# Fitting a minibinder to an Asgard flavodoxin-like protein

The starting design is an 83-residue helical minibinder, and its target is a flavodoxin-like domain-containing protein from the Asgard group.

Target: MNILISFFSQTGNTEKIAMAMRDGVSRKGHSVQIERIEDKDYGMLTEYDAIFIGSACHSRDVAEPVKDFLKHLRVGEGCVVAGFVTHATVDPTGEWTNQCFNTFSKECHAKNIPFKGYFSCLGNPSPPVEEFIHTNIIKEETNFDKYLQLVKSHPDRTDLRHAQLFAEEVMSSRESDGVIVFFRKYLFSRDSTP

Starting binder: NKEEVREKAIELGLGFASTDGEPPKEAFKLMKELFKLLRKYMESDEENQEKLKKKLKKILKKLGEKMSEAAKEDRDEIIELLK

Predicted structure:
């Protein structure tokens, strides 16, 4: 099948996940095109059987370039969409990514495009966001060091493996009803009592 | 009261902290100013509270132009508490 992976990434986190998804579906024999969203012209994407759309998280939601891409998205009959996001949250419940899921789901539903999957994982925060967290949110040095140890290596090899398997599962079950949802639970907020 | 304002501002800051990548420069500047003023507000006496509330509301309104809908709800709760 013909697959487009289109993503917005500023520091490489979302790009790593996009590459892992490409590797997963390519291994299954699909023809895959991977592009940055800012390099893709808007218009009808009629040549694809599936489009995986990736975003860096911006303040609990997908980035504006991804919102613009979704609003102008037009696909051929039978095309399915899956979304993926990288974020710097420490909340293992996944609530901080709910708006990202809703943005993908809402835009696909409005256009009668089957929304088949949603994937999210941690991404290493940029230095300005890290400084903000240290100064204002996690001030205590031991707790901040635990936070850094958790996030600085993400997306890690496990996240990349999960992204591969997610993309394969979306393609293998594209004819079924339902949405494949994946997020990794990180053991931080439950076990980080001082 | 002041503690409710602080707790809601921390929730707003956690939402901002979910950002993967480079935060929008104006929103980031305003968020840093918000937390600086919040510390002054928490330490303020009655004489300075109304002036600091007014400054806090002004920054929160500017932030609203740069926020997701979920973050706007958190922002609006803080503005209501400052009335």
């Amino acid at each position: 099948m013909n697959i487009l992976i289109s993503f917005f990434s500023q520091t490489g986190n979302t790009e790593k996940i996009a590459m892992a998804m490409r590797d997963g579906v390519s291994r299954k024999g699909h023809s895959v095109q991977i592009e940055r969203i800012e390099d893709k012209d808007y218009g009808m994407l009629t040549e694809y059987d599936a489009i995986f759309i990736g975003s860096a998280c911006h303040s609990r939601d997908v980035a504006e370039p991804v919102k613009d891409f979704l609003k102008h998205l037009r696909v051929g009959e039978g095309c399915v969409v899956a979304g993926f996001v990288t974020h710097a949250t420490v909340d293992p419940t996944g609530e901080w990514t709910n708006q990202c899921f809703n943005t993908f789901s809402k835009e696909c539903h409005a256009k009668n495009i089957p929304f088949k999957g949603y994937f999210s994982c941690l991404g290493n925060p940029s230095p300005p966001v890290e400084e903000f967290i240290h100064t204002n949110i996690i001030k205590e040095e031991t707790n901040f060091d635990k936070y850094l140890q958790l996030v600085k290596s993400h997306p890690d090899r496990t996240d990349l493996r999960h992204a591969q398997l997610f993309a394969e599962e979306v393609m293998s079950s594209r004819e079924s009803d339902g949405v494949i949802v994946f997020f990794r639970k990180y053991l931080f907020s439950r076990d980080s009592t001082p | 009261n002041k503690e409710e304002v602080r707790e809601k501002a921390i929730e707003l800051g956690l939402g901002f902290a979910s950002t993967d990548g480079e935060p929008p420069k104006e929103a980031f500047k305003l968020m840093k100013e918000l937390f600086k003023l919040l510390r002054k507000y928490m330490e303020s006496d009655e004489e300075n509270q109304e002036k600091l509330k007014k400054k806090l509301k002004k920054i929160l309104k500017k932030l609203g132009e740069k926020m997701s809908e979920a973050a706007k709800e958190d922002r609006d709760e803080i503005i209501e508490l400052l009335k």

The loop between the binder's first two helices lies among the target's loops, with binder D20 hydrogen-bonding to target N13 and T86. Binder F16, F28, M31 and F35 gather around target F132, on a helix, while binder D74 forms a salt bridge with target R60.

All structures and outcomes here come from computation, not experiment. Each mutant is compared with the parent, the best design so far. Residues belong to the binder unless marked as the target's.

## 1. F16W, F35I

Q: F16 rests on target F132, and F35 on target F132, N136 and I137. Claim: F16W with F35I improves binding. Agree?

A: Disagree; predicted binding is far worse. No reliable pose emerges, so the contacts cannot show which change is responsible.

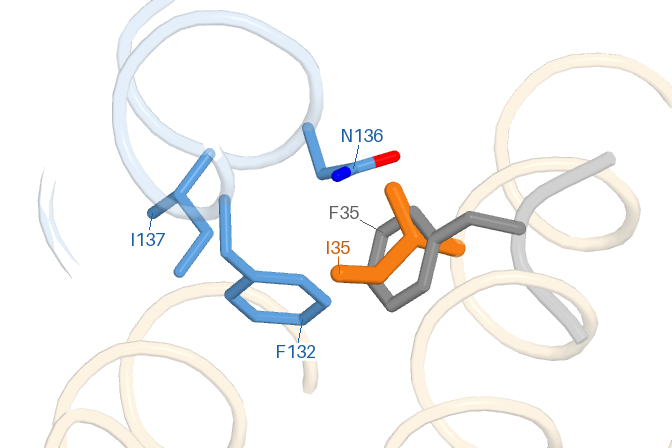
F35I beside target F132, N136 and I137, with the old side chain gray, the new one orange and the target's residues blue. Here and below, any dashes link polar atoms that lie close in one sampled model; only those that persist from model to model count as bonds in the text.

## 2. L14I, G21L, F35W

Q: L14 touches target W96 and I137, G21's backbone bonds to target S126, and F35 lies against the target helix. Would L14I, G21L and F35W alter binding?

A: Yes, it is predicted to be much weaker, with no dependable pose. Leucine might crowd the loop at 21, but the three changes cannot be separated.

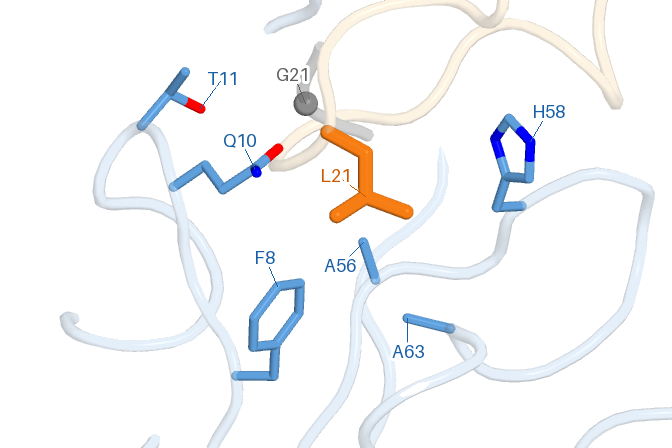
G21L near target Q10, T11, A56 and H58.

## 3. F28Y, R39H

Q: F28 contacts target P128 and F132, while R39 hydrogen-bonds to target N136 near the like-charged target K139. Where does F28Y with R39H rank?

A: About level with the parent in predicted binding, so the parent stays. Y28 keeps target P128 and trades target F132 for a hydrogen bond to target E131. H39 makes no steady contact, suggesting that the arginine's bond is dispensable or its loss is offset.

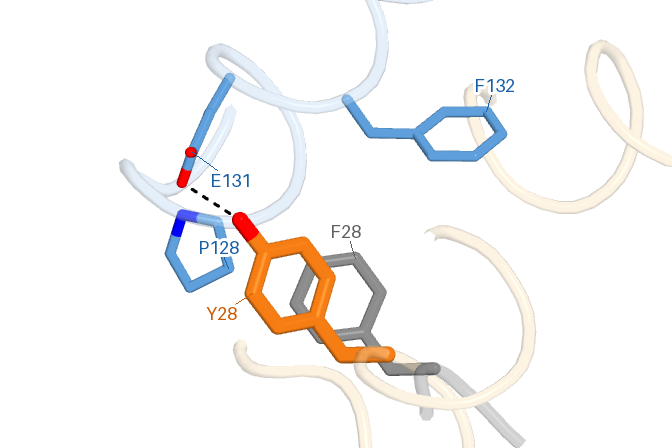
F28Y with target P128, E131 and F132.

## 4. A17F, D20T, F28Y

Q: A17 touches target I133, D20 bonds to target N13, C57 and T86, and F28 covers target P128 and F132. Do A17F, D20T and F28Y gain binding?

A: No, they are predicted to lose it. F17 reaches target V129 and F132, and Y28 adds a bond to target P128's backbone. T20 keeps the hydrogen bond to target T86 but loses those to target N13 and C57, which may outweigh the new packing.

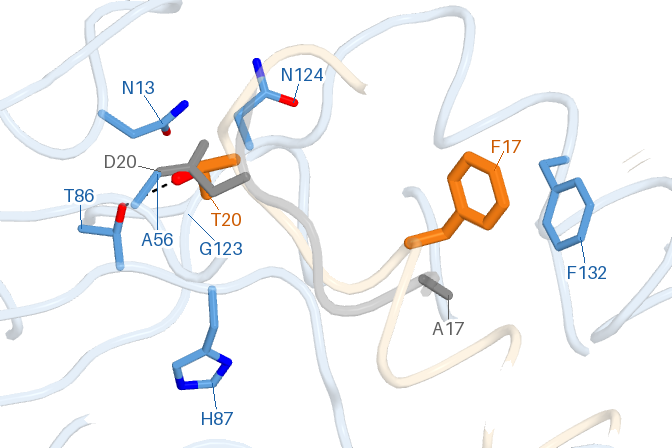
D20T and A17F among target N13, T86, H87 and F132.

## 5. F35W, S68A

Q: F35 sits on target F132, N136 and I137, and S68 bonds to target S59's backbone. How does F35W with S68A stack up?

A: Far behind in the prediction, without a trustworthy pose. The larger ring may fit poorly, and alanine lacks serine's hydroxyl; either could matter.

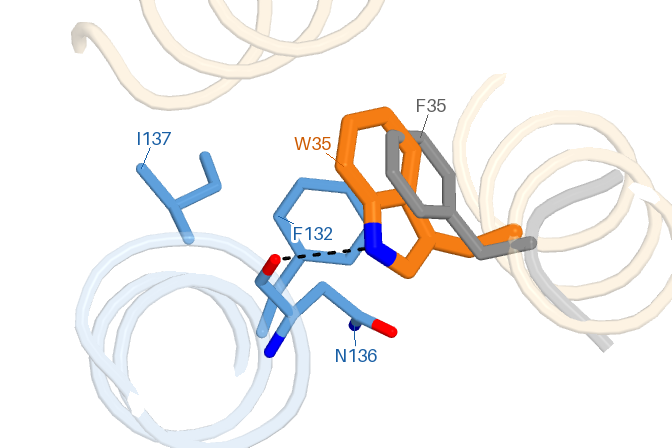
F35W against target F132, N136 and I137.

## 6. S18A, F35L

Q: S18 bonds to the backbones of target R60 and A88, and F35 meets the target helix. Claim: S18A with F35L binds better. Agree?

A: Disagree; it is expected to bind far worse, and its placement is uncertain. Both smaller and larger replacements for F35 have now fared badly, though always alongside other changes.

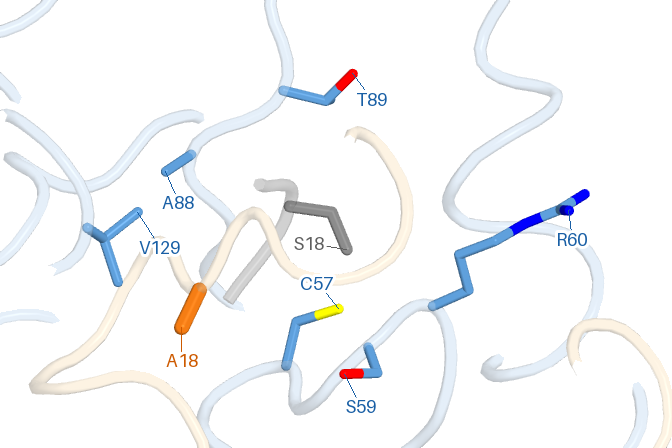
S18A, overlaid on the parent's pose, near target S59, R60 and A88.

## 7. E22A, F35Y

Q: E22's backbone bonds to target Q10, and F35 contacts target F132, N136 and I137. Would E22A with F35Y bind any differently?

A: Yes, much more weakly, as modelled. A22 only grazes target Q10 and S126, and Y35 loses target I137. The shape and nonpolar tip of phenylalanine may suit this spot especially well.

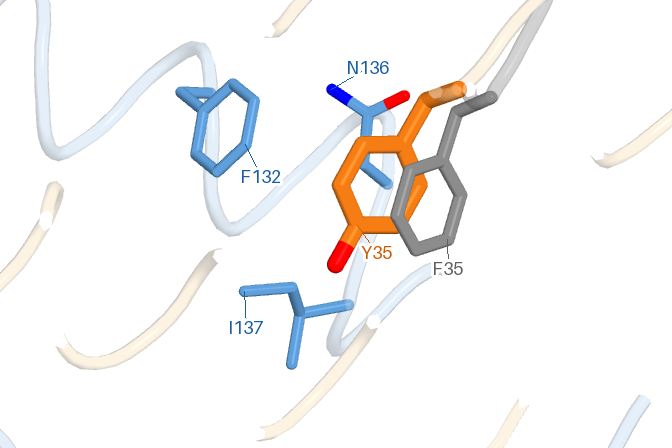
F35Y beside target F132, N136 and I137.

## 8. F16L, T19G, A71S

Q: F16 touches target F132. T19 rests on target H58 and V129 and bonds to target S59, while A71 has no steady contact. How should F16L, T19G and A71S rank together?

A: Far above the parent in predicted binding, and all three are carried forward. L16 retains target F132, G19's backbone bonds to target N13, and S71 hydrogen-bonds to target S59. D20 now sits in the target loop from S9 to T14, where flavodoxins typically hold a phosphate. Glycine's flexibility may permit this seating, although no change is tested alone.

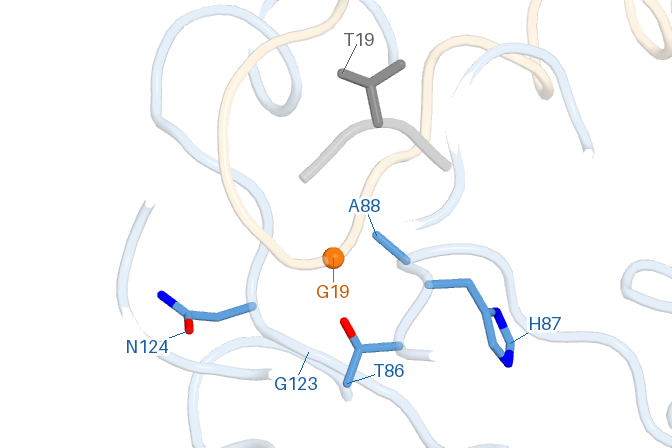
T19G, with the earlier binder overlaid on the mutant's pose, near target T86, H87 and G123.

## 9. I10F, S18L, D74P

Q: In this parent, I10 touches target I137, S18 bonds to target C57's backbone, and D74 pairs with target R60. Is the I10F, S18L, D74P mutant a gain for binding?

A: No, a large loss is predicted. L18 leans on target H58 without serine's hydrogen bond, while F10 and P74 scarcely reach the target. The lost salt bridge, several lost loop bonds and a proline within a helix could all contribute.

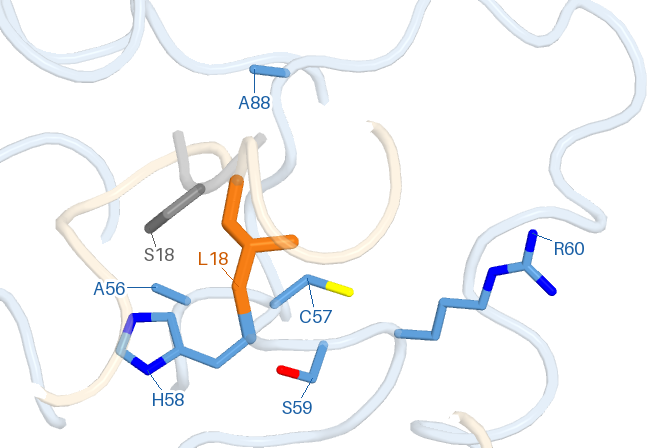
S18L near target C57, H58 and S59.

## 10. L16E, S18N, D20W

Q: L16 contacts target F132, S18 bonds to target C57, and D20 bonds throughout target S9 to T14. How does the L16E, S18N, D20W mutant compare?

A: It falls far behind in computed binding, and the pose shifts. E16 turns to target S59, N18 to target A88 and T89, and W20 to target V129 and F132. Tryptophan probably cannot replace a small carboxylate in a loop lined with hydrogen-bond donors.

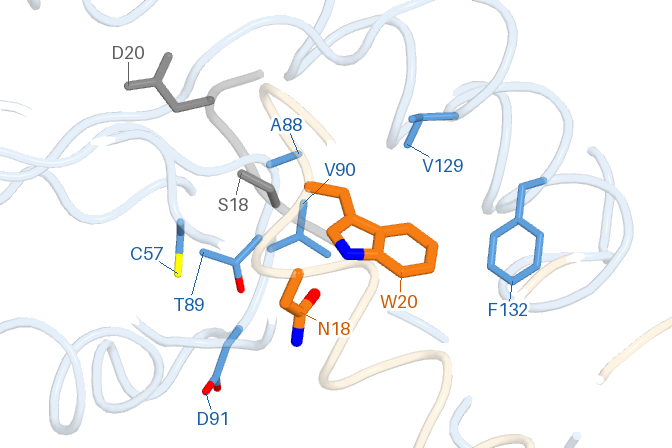
D20W and S18N, with the parent overlaid on the mutant's pose, near target A88, T89, V129 and F132.

## 11. L14W, E47K

Q: L14 touches only target I137, and E47 has no steady target contact. Claim: L14W with E47K is a better binder. Agree?

A: Agree, it is predicted to bind better, and this mutant becomes the parent. W14 spreads across target T89, W96, I133, I137, I138 and Y147. Since K47 also makes no steady contact, the likely explanation is the large ring filling a mostly hydrophobic pocket.

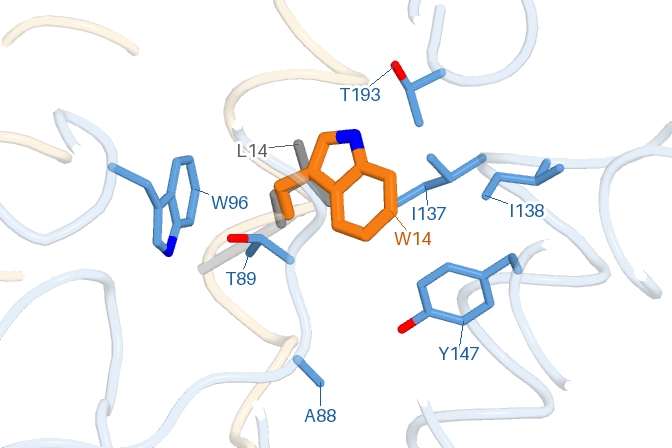
L14W among target T89, W96, I137, I138 and Y147.

## 12. G19D, S71N

Q: G19's backbone bonds to target N13, and S71 bonds to target S59. Would G19D with S71N make a difference?

A: Yes, predicted binding weakens. D19 makes many contacts, including hydrogen bonds to target N13 and T86, and N71 keeps a bond to target S59's backbone. However, L16 leaves target F132 and A17 loses its bond to target A88, so accommodating a side chain at 19 may displace its neighbors.

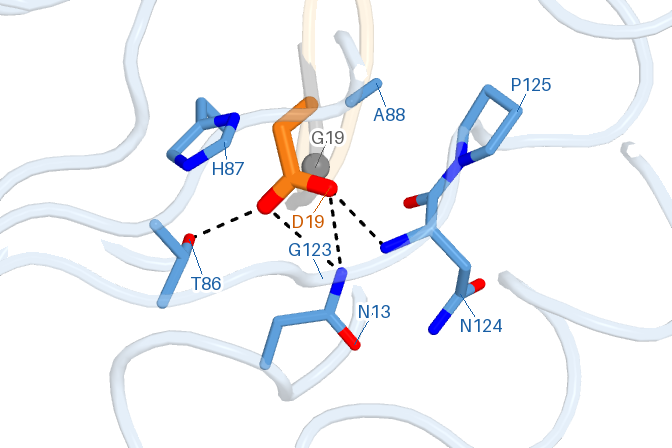
G19D among target N13, T86, H87 and N124.

## 13. G19S, F28Y

Q: G19 bonds to target N13 through its backbone, and F28 lies on target P128 and F132. Where should G19S with F28Y be placed?

A: Far below the parent, by prediction. S19 adds bonds to target T86 and H87, and Y28 keeps its packing, but G21 loses target T11 and P24 loses target H58. A side chain at 19 may again disturb the loop, though the contacts do not explain so large a drop.

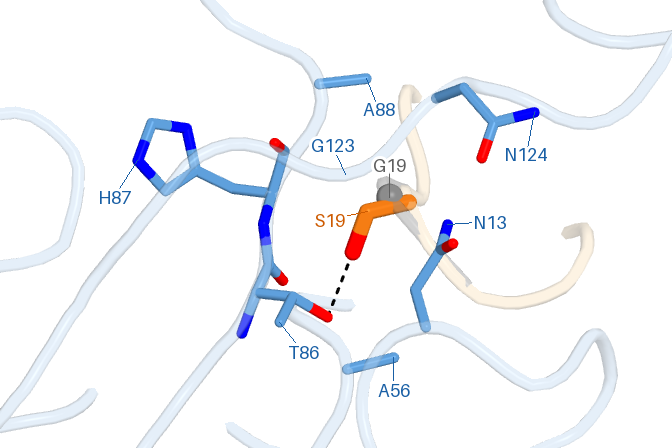
G19S beside target N13, T86, H87 and G123.

## 14. D20E, F28Y

Q: D20 nests in target S9 to T14, and F28 touches target P128 and F132. Should D20E with F28Y count as a gain?

A: No, modelled binding falls sharply. E20 preserves the aspartate's hydrogen bonds, but E22 loses its bond to target Q10 and Y28 slips off target F132. The longer acid may push the loop outward, although these modest differences leave the reason uncertain.

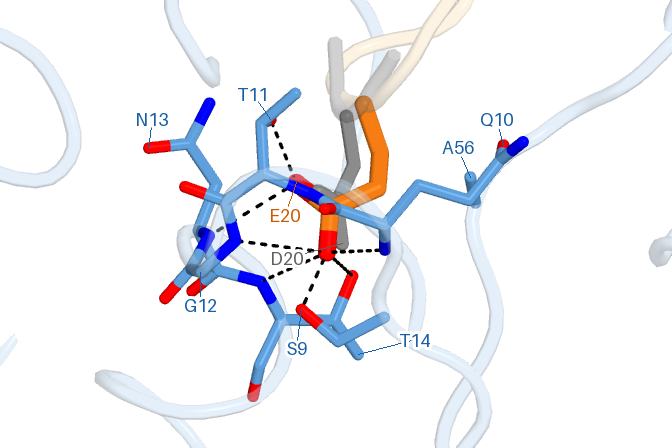
D20E in the target loop from S9 to T14.

## 15. P24V, F28T, K32G

Q: P24 rests on target H58, F28 on target P128 and F132, and K32 on target F132. How do P24V, F28T and K32G fare together?

A: They are predicted to trail far behind. V24 has no steady contact, and T28 and G32 merely brush target F132. The smaller side chains probably uncover this hydrophobic patch, and glycine may also loosen the binder's helix.

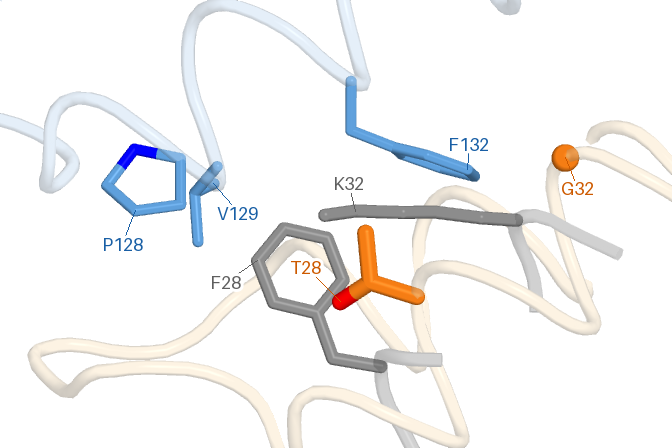
F28T and K32G near target P128, V129 and F132.

## 16. L16V, D20S

Q: L16 touches target F132, and D20 bonds across target S9 to T14. Claim: L16V with D20S strengthens binding. Agree?

A: Disagree; it is expected to bind worse. V16 keeps target F132 and adds target V129, while S20 bonds only to target T11, T14 and T86. A neutral hydroxyl probably cannot reproduce the carboxylate's network.

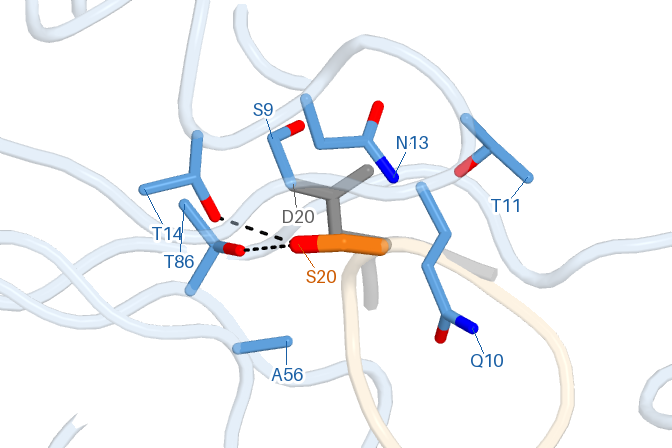
D20S near target S9, T11, T14 and T86.

## 17. A17F, D20S

Q: A17 touches target A88 and bonds to its backbone, and D20 occupies the target's S9 to T14 loop. Would A17F with D20S affect binding?

A: Yes, the prediction is much weaker. F17 moves to target V129 and F132, and L16 loses target F132. S20 bonds to target T11, N13 and T86. The drop is larger than with the previous D20S mutant, hinting that bulk at 17 carries its own cost.

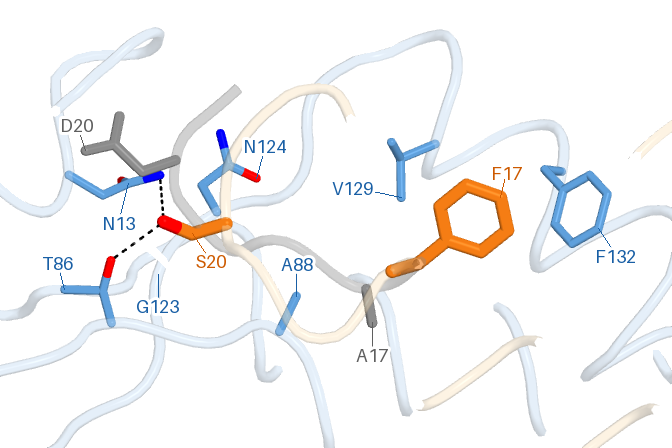
D20S and A17F among target N13, T86, V129 and F132.

## 18. G13V, F35W

Q: G13 grazes target F132 and I137, and F35 contacts target F132 and N136. How does G13V with F35W rank?

A: Far below the parent in predicted binding. V13 packs against target F132 and I137, and W35 bonds to target N136, but both W35 and L16 lose target F132. The added bulk may upset the close fit around that ring.

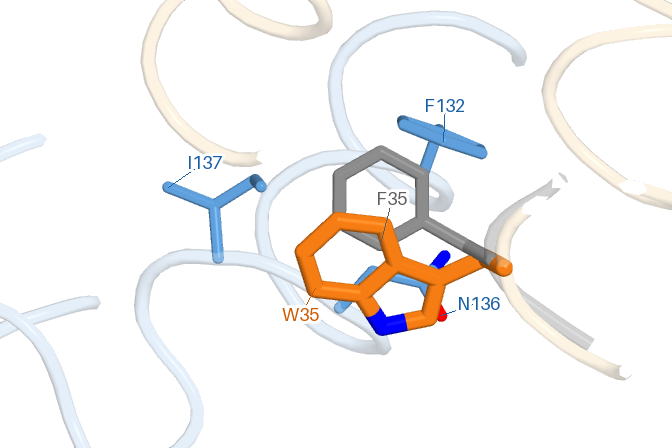
F35W near target F132, N136 and I137.

## What the predictions favor

The best design is mutant 11, carrying L14W, F16L, T19G, E47K and A71S. It is predicted to bind far better than the start, with a confidently modelled interface.

Final binder: NKEEVREKAIELGWGLASGDGEPPKEAFKLMKELFKLLRKYMESDEKNQEKLKKKLKKILKKLGEKMSEASKEDRDEIIELLK

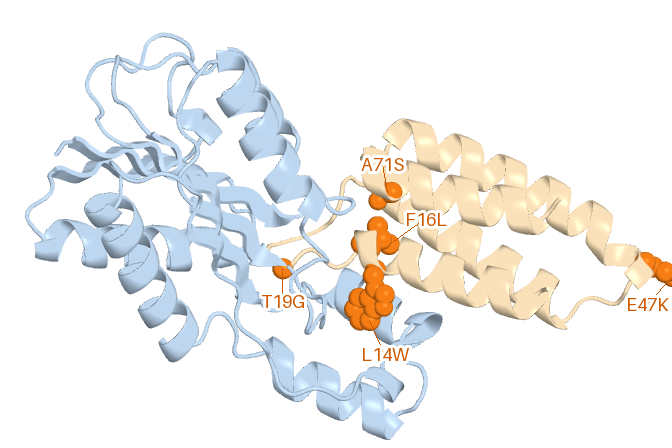
The final complex, with the target pale blue, the binder pale orange and side chains that differ from the start as orange spheres.

Every mutant combines changes, so preferences at single positions are inferences. The predictions favor a short acid, D20, in the target's S9 to T14 loop, flanked by glycines at 19 and 21 and supported by a small A17 against target A88.

They also favor a large aromatic at 14, beside target W96, I137 and Y147, and hydrophobic cover for target F132 from L16, F28, M31 and F35. At the polar edge, S68 and S71 offer hydroxyls to target S59, and D74 offers an acid to target R60.

The predictions argue against replacing D20, even with glutamate, adding bulk at 17 or 19, exchanging F35, or stripping side chains from around target F132. Extra contacts at one residue often accompany a worse prediction when its neighbors lose theirs.